# An antibody on the helices and loops of an IS408-type protein

The surface this antibody Fv covers belongs to a bacterial HTH IS408-type domain-containing protein. In the starting model, the light chain rests on helices in the target's N-terminal half, while the heavy chain spans the following loop and part of the C-terminal region. All structures and binding effects here are computed, not measured, and may be mistaken.

Target sequence: MPTERLSMRRIRDLLRLKFSQGMSDRAIAGSLGLSKGTVGNYLMRFTQAGLLWPLPSDLDDDSLELLLFPRPPMASLLNRSVPDWAAIDQELRRPGVTRALLWEEYRAQSPDGFGYAWLCLVLRAF

Starting antibody: VH: EVKLEESGGGLVQPGGSMKLSCAASGFTLSDATMNWVRQSPEKGLEWVAEIRSKPYDYAIYYAESVKERFTILRDDSKSSVYLQMNSLRAEDTGIYYCSRPPGTISRGRPRGSDVWGAGTTVTVSS VL: DIQMTQSPTSLSASVGETVTITCRTSENSYLLFTWYQQKQGKSPQVLVYNDVYLEDGVPSRFSGSGSGTQYSLKINSLQPEDFGTYYCQHRIASTSTFGGGTKLEIK

Backbone model:
């Protein structure tokens, strides 16, 4: 049977207890009613996503979830238009083109699109 | 070619002040986390301060040994990072490096290599 | 704050030997570790990032490993150019720490 995934609110609480309050994995597990192994698995996901604490201020829960739990197709999960990553990667190779410029162009056509921090994290700081 | 060049070191008396500069070229500074790291024979490498990239809201962190005496600054329009050092002590003596850590945001191969300058020497002595 | 201890402080070994340098933390940090080499008179350079990934151009005789509270850099079949000082580094939340360093001398 698949284990039920924590809500993003509870995942943020877990991360805060670990990284802001310095609690041990065992103490966090006790506080949140989880196993120590479950706490470790979420912390490993955070680290493997290449994230740093504290998280970017414009990284919302839907964006964080996609980083922690990547799966295709991502566009159908959030009702937000996803940038054309292949085109963005190609444009970034051109002189004078920055991630900020391409993000502004993307948002001009997608007012409800993803934040700048999310775009940078997905591009792995290309 | 990616380069970092530190300047501003020299001899200073205890209690004095000094401002170090780090000129960056060959990459977009606002997309990078930047560090000051110092080195002495007694302590080896010692992390001093960090200023994170724009996606992380330019968050700033200091080693406890320098907190409230040192200020890290960035000026992306001049492609430069600075370290204002006040209330200097003998134990602040060392070679100060500006560095861009490997550009990893996620577990996996980072975008680009680490970059270090050649360092600038600070001597705090009567 | 998480305490970190690098060992040994110094190490003498012959060409062709295998050596291991270790960093230990006071608790499981789940942090990504970086290993640096510094040759005398030069700036540090990354050998291994994110625990296990070799920097481009680093010979495959270098390898990083670790889990929980212990992380290691292993150098197989030492070469004369491996002489120098080695540092581990971790970054947790709002701080970063280097190990105390290991001076590797070739016999």
């Amino acid at each position: 049977m698949p284990t039920e995934r924590l809500s993003m609110r509870r995942i943020r609480d877990l991360l805060r207890l670990k990284f802001s309050q310095g609690m041990s994995d065992r103490a966090i597990a006790g506080s949140l009613g989880l196993s120590k192994g479950t706490v470790g698995n979420y912390l490993m996901r955070f680290t493997q996503a290449g994230l740093l604490w504290p998280l970017p201020s414009d990284l919302d829960d839907d964006s964080l979830e996609l980083l922690l739990f990547p799966r295709p197709p991502m566009a159908s999960l959030l009702n937000r238009s996803v940038p054309d990553w292949a085109a963005i990667d190609q444009e970034l190779r051109r002189p004078g083109v920055t991630r900020a410029l391409l993000w502004e162009e993307y948002r001009a056509q997608s007012p409800d699109g993803f934040g700048y921090a999310w775009l940078c994290l997905v591009l792995r700081a290309f | 070619e990616v380069k970092l060049e530190e300047s501003g070191g020299g001899l200073v008396q205890p209690g004095g002040s000094m401002k170090l500069s780090c000129a960056a070229s060959g990459f977009t500074l606002s997309d990078a986390t930047m560090n000051w790291v110092r080195q002495s024979p007694e302590k080896g490498l010692e992390w001093v301060a960090e200023i994170r990239s724009k996606p992380y809201d330019y968050a700033i962190y200091y080693a406890e040994s320098v907190k409230e005496r040192f200020t890290i600054l960035r000026d992306d329009s001049k492609s430069s990072v600075y370290l204002q050092m006040n209330s200097l002590r003998a134990e602040d003596t060392g070679i100060y490096y500006c560095s861009r850590p490997p550009g990893t945001i996620s577990r996996g191969r980072p975008r680009g290599s680490d970059v270090w300058g050649a360092g600038t020497t600070v001597t705090v002595s009567s | 704050d998480i305490q970190m201890t690098q060992s040994p402080t110094s190490l003498s070994a012959s060409v062709g030997e295998t050596v291991t340098i270790t960093c230990r933390t006071s608790e499981n940090s789940y942090l990504l570790f970086t290993w640096y080499q510094q040759k005398q008179g030069k700036s540090p350079q990354v050998l291994v990032y994110n625990d296990v990934y070799l920097e481009d151009g680093v010979p495959s005789r270098f390898s990083g490993s670790g889990s929980g509270t212990q992380y290691s850099l292993k150098i197989n079949s030492l070469q004369p150019e491996d002489f120098g000082t080695y540092y581990c580094q971790h970054r947790i939340a709002s701080t970063s720490t280097f190990g105390g360093g290991t001076k590797l001398e070739i016999k």

Numbering is sequential along each chain. Antibody residues are marked heavy or light, and all others belong to the target. Each mutant is compared with the parent, the best design so far.

## The heavy-chain loops

What does heavy R107K do in CDR-H3?

Result: It is predicted to be harmless, but brings no gain and is not kept. Arginine lies against target Q48 and shares a backbone hydrogen bond with it. Lysine finds no lasting partner, and heavy I105 loses its bond to G50, suggesting that these contacts are dispensable.

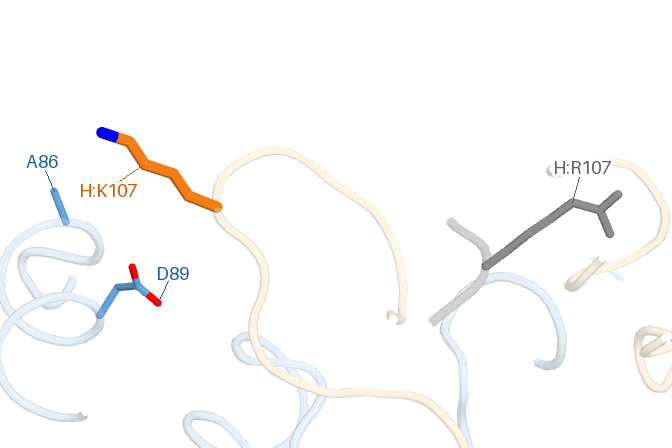
Heavy R107K near target A86 and D89, with the old side chain gray, the new one orange and target residues blue. These views use one predicted model apiece and draw its polar contacts as dashes; a bond that most other predictions lack is treated as absent in the text.

How does heavy D31P fare in CDR-H1?

Result: It is expected to reduce affinity sharply. Aspartate forms a salt bridge with target R99 and a hydrogen bond with Y116, whereas the mutant cannot be placed reliably. Proline removes those polar groups and may also distort the loop.

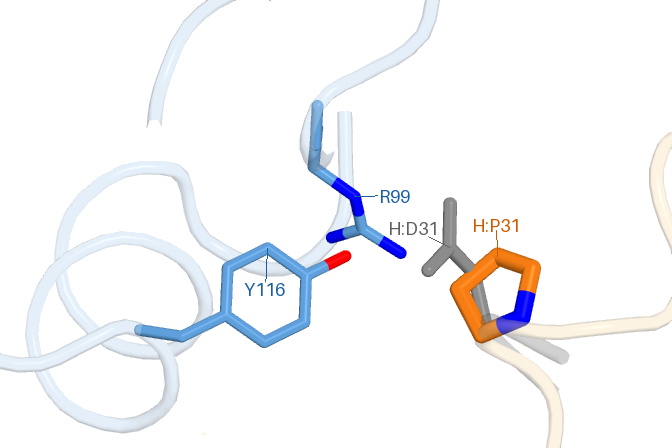
Heavy D31P with target R99 and Y116.

What about an aromatic ring, heavy R107Y?

Result: Predicted affinity is about the same, and the parent stays. Tyrosine trades Q48 for the hydrophobic L51 and L67 as the antibody shifts. That packing may offset the loss of the salt bridge from heavy D31 to R99.

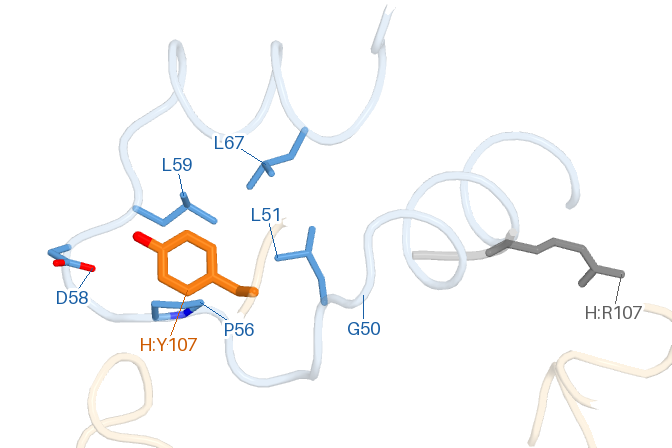
Heavy R107Y among target G50, L51, P56 and L67.

What happens with heavy D31W/Y56F/D57L plus light S29D?

Result: This is a far poorer predicted binder. The heavy substitutions remove the aspartates that bond to R99, Y116 and S57, along with the hydroxyl of the tyrosine against L52. Light S29 has no stable contact to lose. The mutant's pose is uncertain, and no single substitution can be blamed.

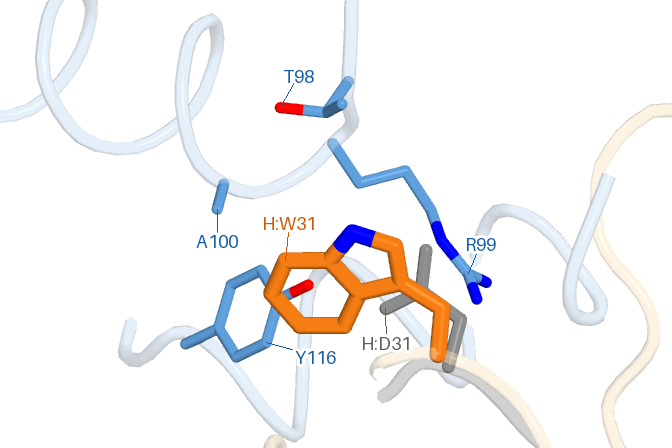
Heavy D31W with target T98, R99, A100 and Y116.

How does phenylalanine compare, in heavy R107F?

Result: It is computed to be neutral and is set aside. In a shifted pose, the ring leaves Q48 for W118 and V122, while light L32 picks up Q48. Heavy position 107 appears to tolerate both basic and aromatic side chains.

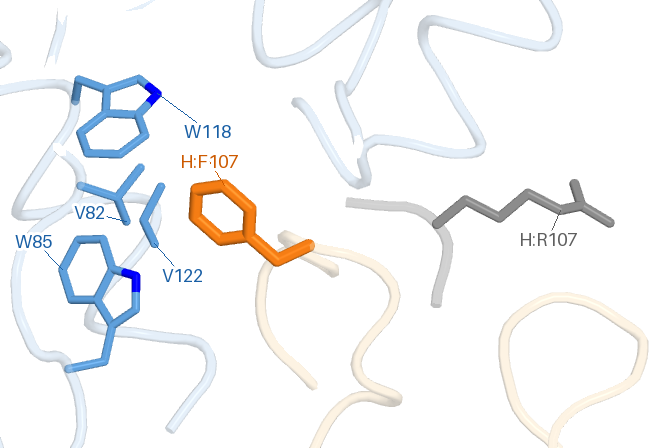
Heavy R107F near target V82, W85, W118 and V122.

## The tyrosines of CDR-H2 and CDR-L1

What follows from heavy Y56R/S106E/R111Y with light N28D?

Result: Little change in affinity is expected, so the parent remains. The antibody takes a different pose, in which heavy R56 leaves the tyrosine's site at L52, P56 and L121 to form salt bridges with D62 and E65. Light D28 pairs with the target's R107, while heavy E106 and Y111 make little or no contact. The new charge pairs may compensate for lost packing.

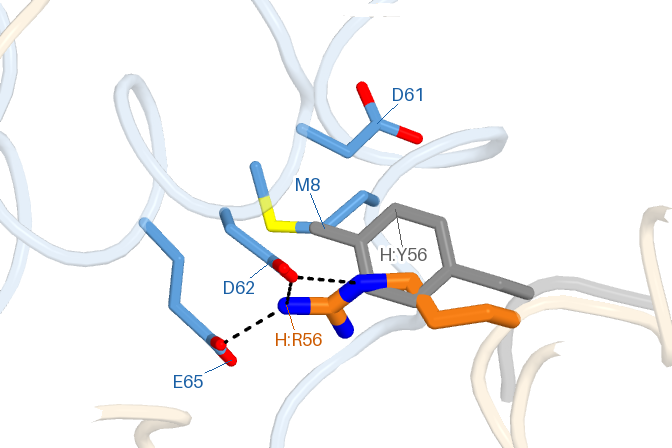
Heavy Y56R with target M8, D61, D62 and E65.

What is the effect of light Y30I?

Result: It is predicted to be harmful. Tyrosine lies against G40, L43 and M44 and hydrogen-bonds to D25. The mutant has no dependable pose, but isoleucine plausibly lacks both the reach and the polar tip that this helical site suits.

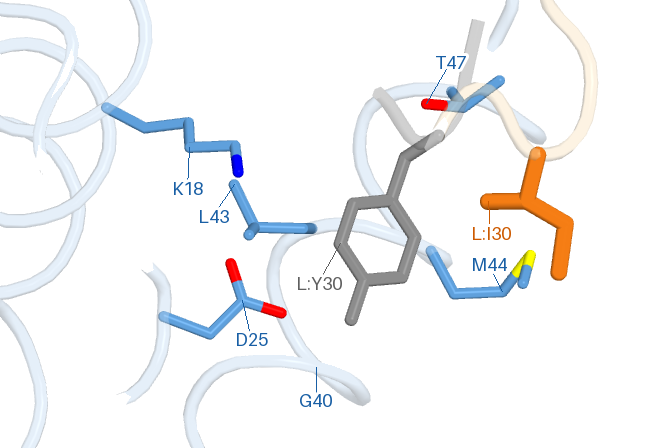
Light Y30I among target D25, G40, L43, M44 and T47.

And heavy Y56G?

Result: The substitution is expected to hurt badly. Tyrosine covers L52, P56 and L121 and bonds to the L52 backbone. Glycine offers no side chain and may loosen the loop, and no trustworthy placement emerges.

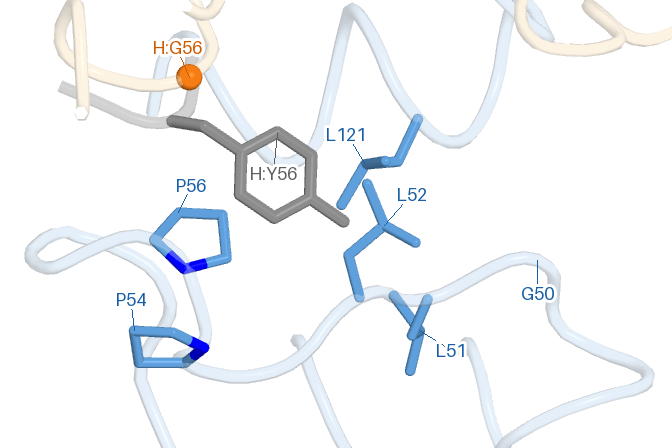
Heavy Y56G with target L52, P54, P56 and L121.

How does heavy P55Y/Y56F/R111N with light Y30S perform?

Result: It is computed to be strongly unfavorable. In the parent, heavy P55 fits against Y116, A117 and C120, and heavy R111 only grazes the target. The mutant enlarges the proline position and removes both the heavy Y56 hydroxyl and the light Y30 ring. With the pose unresolved, these effects cannot be separated.

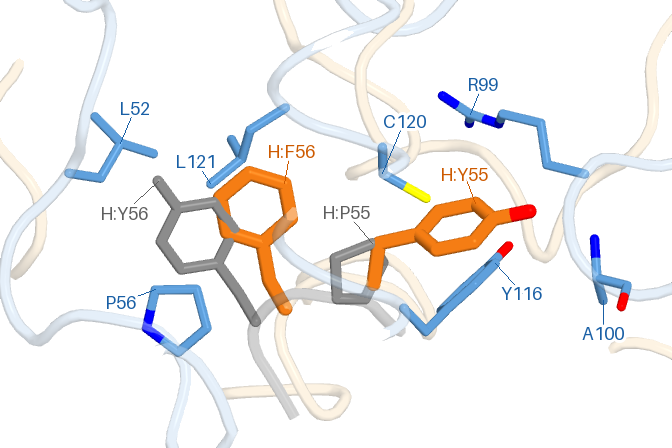
Heavy P55Y/Y56F near target L52, P56, Y116, C120 and L121.

## CDR-L1 and CDR-H3

What does a smaller side chain do, in light L32A?

Result: It is expected to enhance affinity, and this mutant becomes the parent. Alanine still touches T47, and a shift brings light L31 against M44, although heavy I105 loses its bond to G50. Less bulk may let the light loop settle better on the helix.

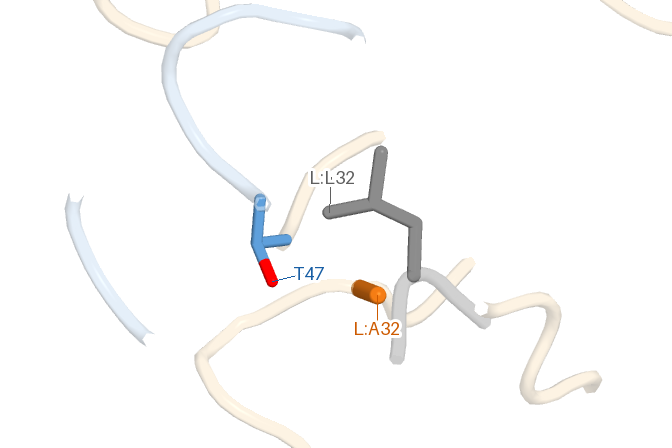
Light L32A beside target T47.

What comes of heavy T104I/I105L/R109Y with light S29I?

Result: The combination is predicted to be helpful, and all four substitutions carry forward. Where threonine hardly reached the target, heavy I104 packs against C120 and bonds through its backbone to R99. Heavy position 105 gives up its packing on R124 and A125, and heavy Y109 and light I29 make only glancing contact.

As the pose adjusts, heavy K54 meets Y116, heavy Y56 meets L121, and the light Y30 backbone bonds to Q48. The credit belongs to the set as a whole.

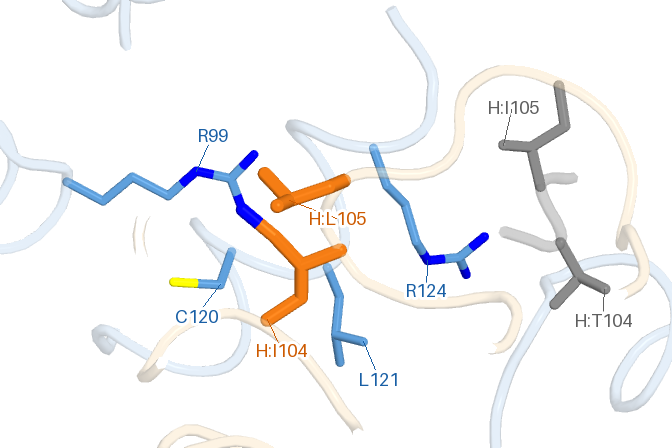
Heavy T104I/I105L with target R99, C120, L121 and R124.

## CDR-H2 and the target loop

How does heavy R52M fare?

Result: This mutant is a poorer predicted binder. Methionine keeps arginine's packing against target L52, but its side chain cannot donate the hydrogen bond to the W53 backbone. Heavy Y61 bonds there instead in a shifted pose, apparently without making up for this and other lost CDR-H2 contacts.

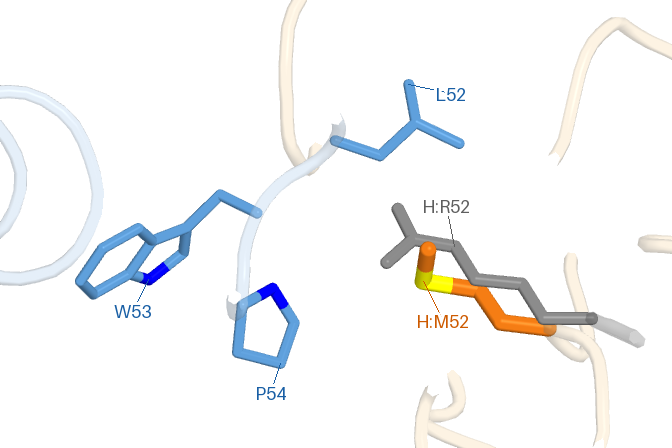
Heavy R52M beside target L52, W53 and P54.

What about heavy R52H/Y56K/L105Y/S106W?

Result: A large reduction in affinity is expected. Heavy H52 and K56 move to target P54, giving up the bonds to the W53 and L52 backbones. Heavy Y105 and W106 gain packing on P56 and L51, while heavy D31 loses R99 and Y116. The added aromatic contacts seem insufficient to pay for the rearrangement.

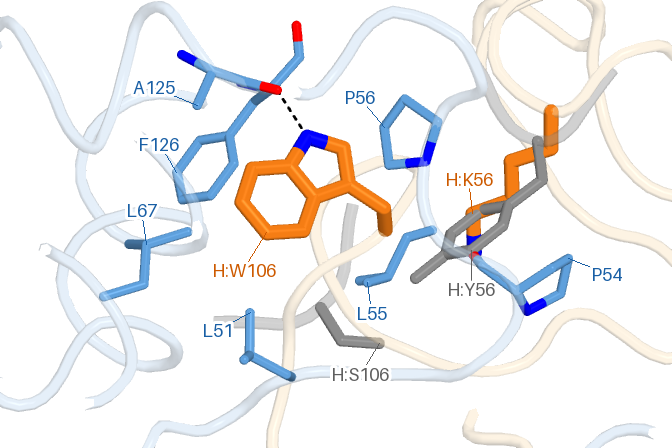
Heavy Y56K/S106W near target L51, P54, L55 and P56.

What happens with heavy P55V/P110V and light Y30N/A32V?

Result: Together they are predicted to be very harmful. Light N30 keeps a hydrogen bond to D25 but loses the ring's packing, hinting that the bond alone is not enough. Heavy V55 leaves Y116, A117 and C120, and heavy D31 also loses its partners. Heavy V110 and light V32 make little or no contact, like the residues they replace. Individual effects are not isolated.

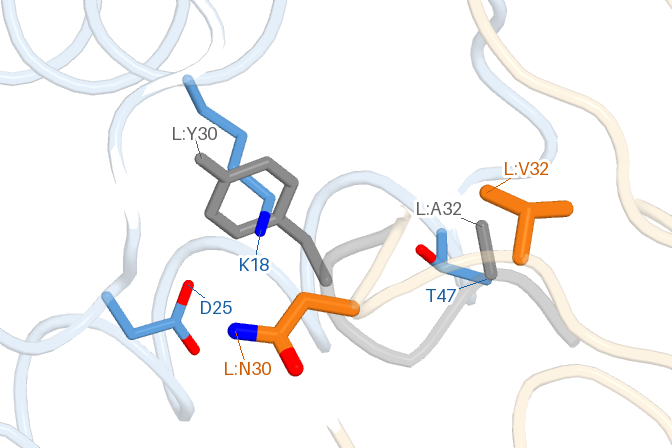
Light Y30N/A32V with target K18, D25 and T47.

What does another basic residue do, in heavy R52K?

Result: It is computed to be highly unfavorable. Lysine still lies on L52, but the W53 backbone bond disappears, as do neighboring contacts with Y116, L55 and S57. Arginine's guanidinium geometry probably matters more than charge alone. The contacts do not clearly explain why lysine fares worse than methionine.

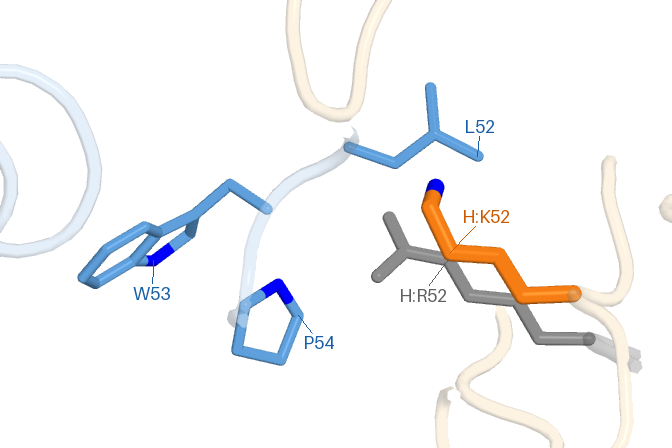
Heavy R52K beside target L52, W53 and P54.

## CDR-L2

What is the effect of light E55A?

Result: It is expected to help, and it is kept. Neither glutamate nor alanine holds a contact with the target, so the effect is presumably indirect and its cause is unclear. The antibody shifts, placing heavy I104 against L52 and heavy L105 against G50, with a backbone hydrogen bond. Heavy D31 loses R99 and Y116, so those contacts are not needed in every pose.

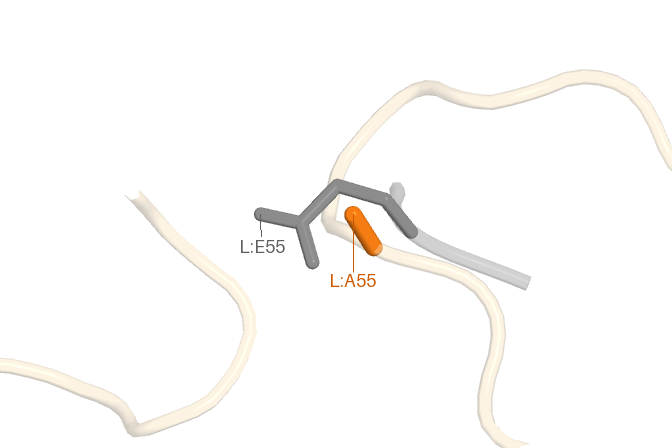
Light E55A, with no target residue close enough to be drawn.

## The whole interface

The best design carries heavy T104I/I105L/R109Y and light S29I/L32A/E55A. It is a far better predicted binder than the starting antibody, and its interface is modelled with confidence.

Final antibody: VH: EVKLEESGGGLVQPGGSMKLSCAASGFTLSDATMNWVRQSPEKGLEWVAEIRSKPYDYAIYYAESVKERFTILRDDSKSSVYLQMNSLRAEDTGIYYCSRPPGILSRGYPRGSDVWGAGTTVTVSS VL: DIQMTQSPTSLSASVGETVTITCRTSENIYLAFTWYQQKQGKSPQVLVYNDVYLADGVPSRFSGSGSGTQYSLKINSLQPEDFGTYYCQHRIASTSTFGGGTKLEIK

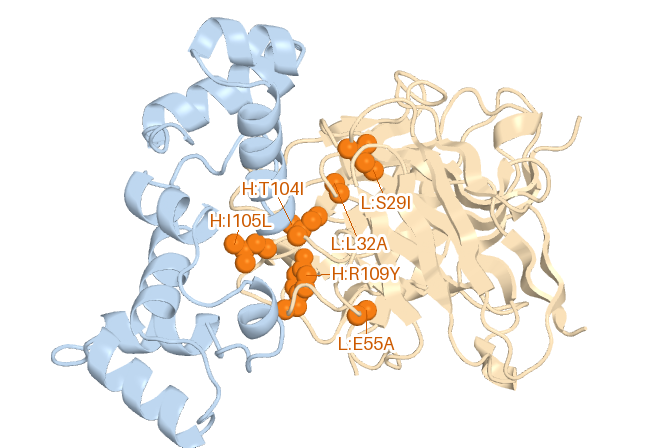
The final complex, with the target pale blue, the antibody pale orange and side chains that differ from the start as orange spheres.

The predictions favor two anchors. On the target's helices, a tyrosine at light 30 lays its ring on G40, L43 and M44 and hydrogen-bonds to K18 and D25. A small residue suits light 32, while light L31 covers M44 and Q48, and light I92 and A93 cover F19. On the target's loop, heavy R52 and Y56 combine packing on L52 with hydrogen bonds to the exposed backbone.

CDR-H3 appears more adaptable. In the final model, hydrophobic heavy I104 and L105 cover L52, L67 and F126. Heavy R107, replaceable in the starting design, now packs against W85 and pairs with D89.

The predictions argue against proline at heavy 31, glycine at heavy 56, replacing heavy R52 even with lysine, and removing the light Y30 ring. They favor keeping both anchors intact and adjusting the residues around them.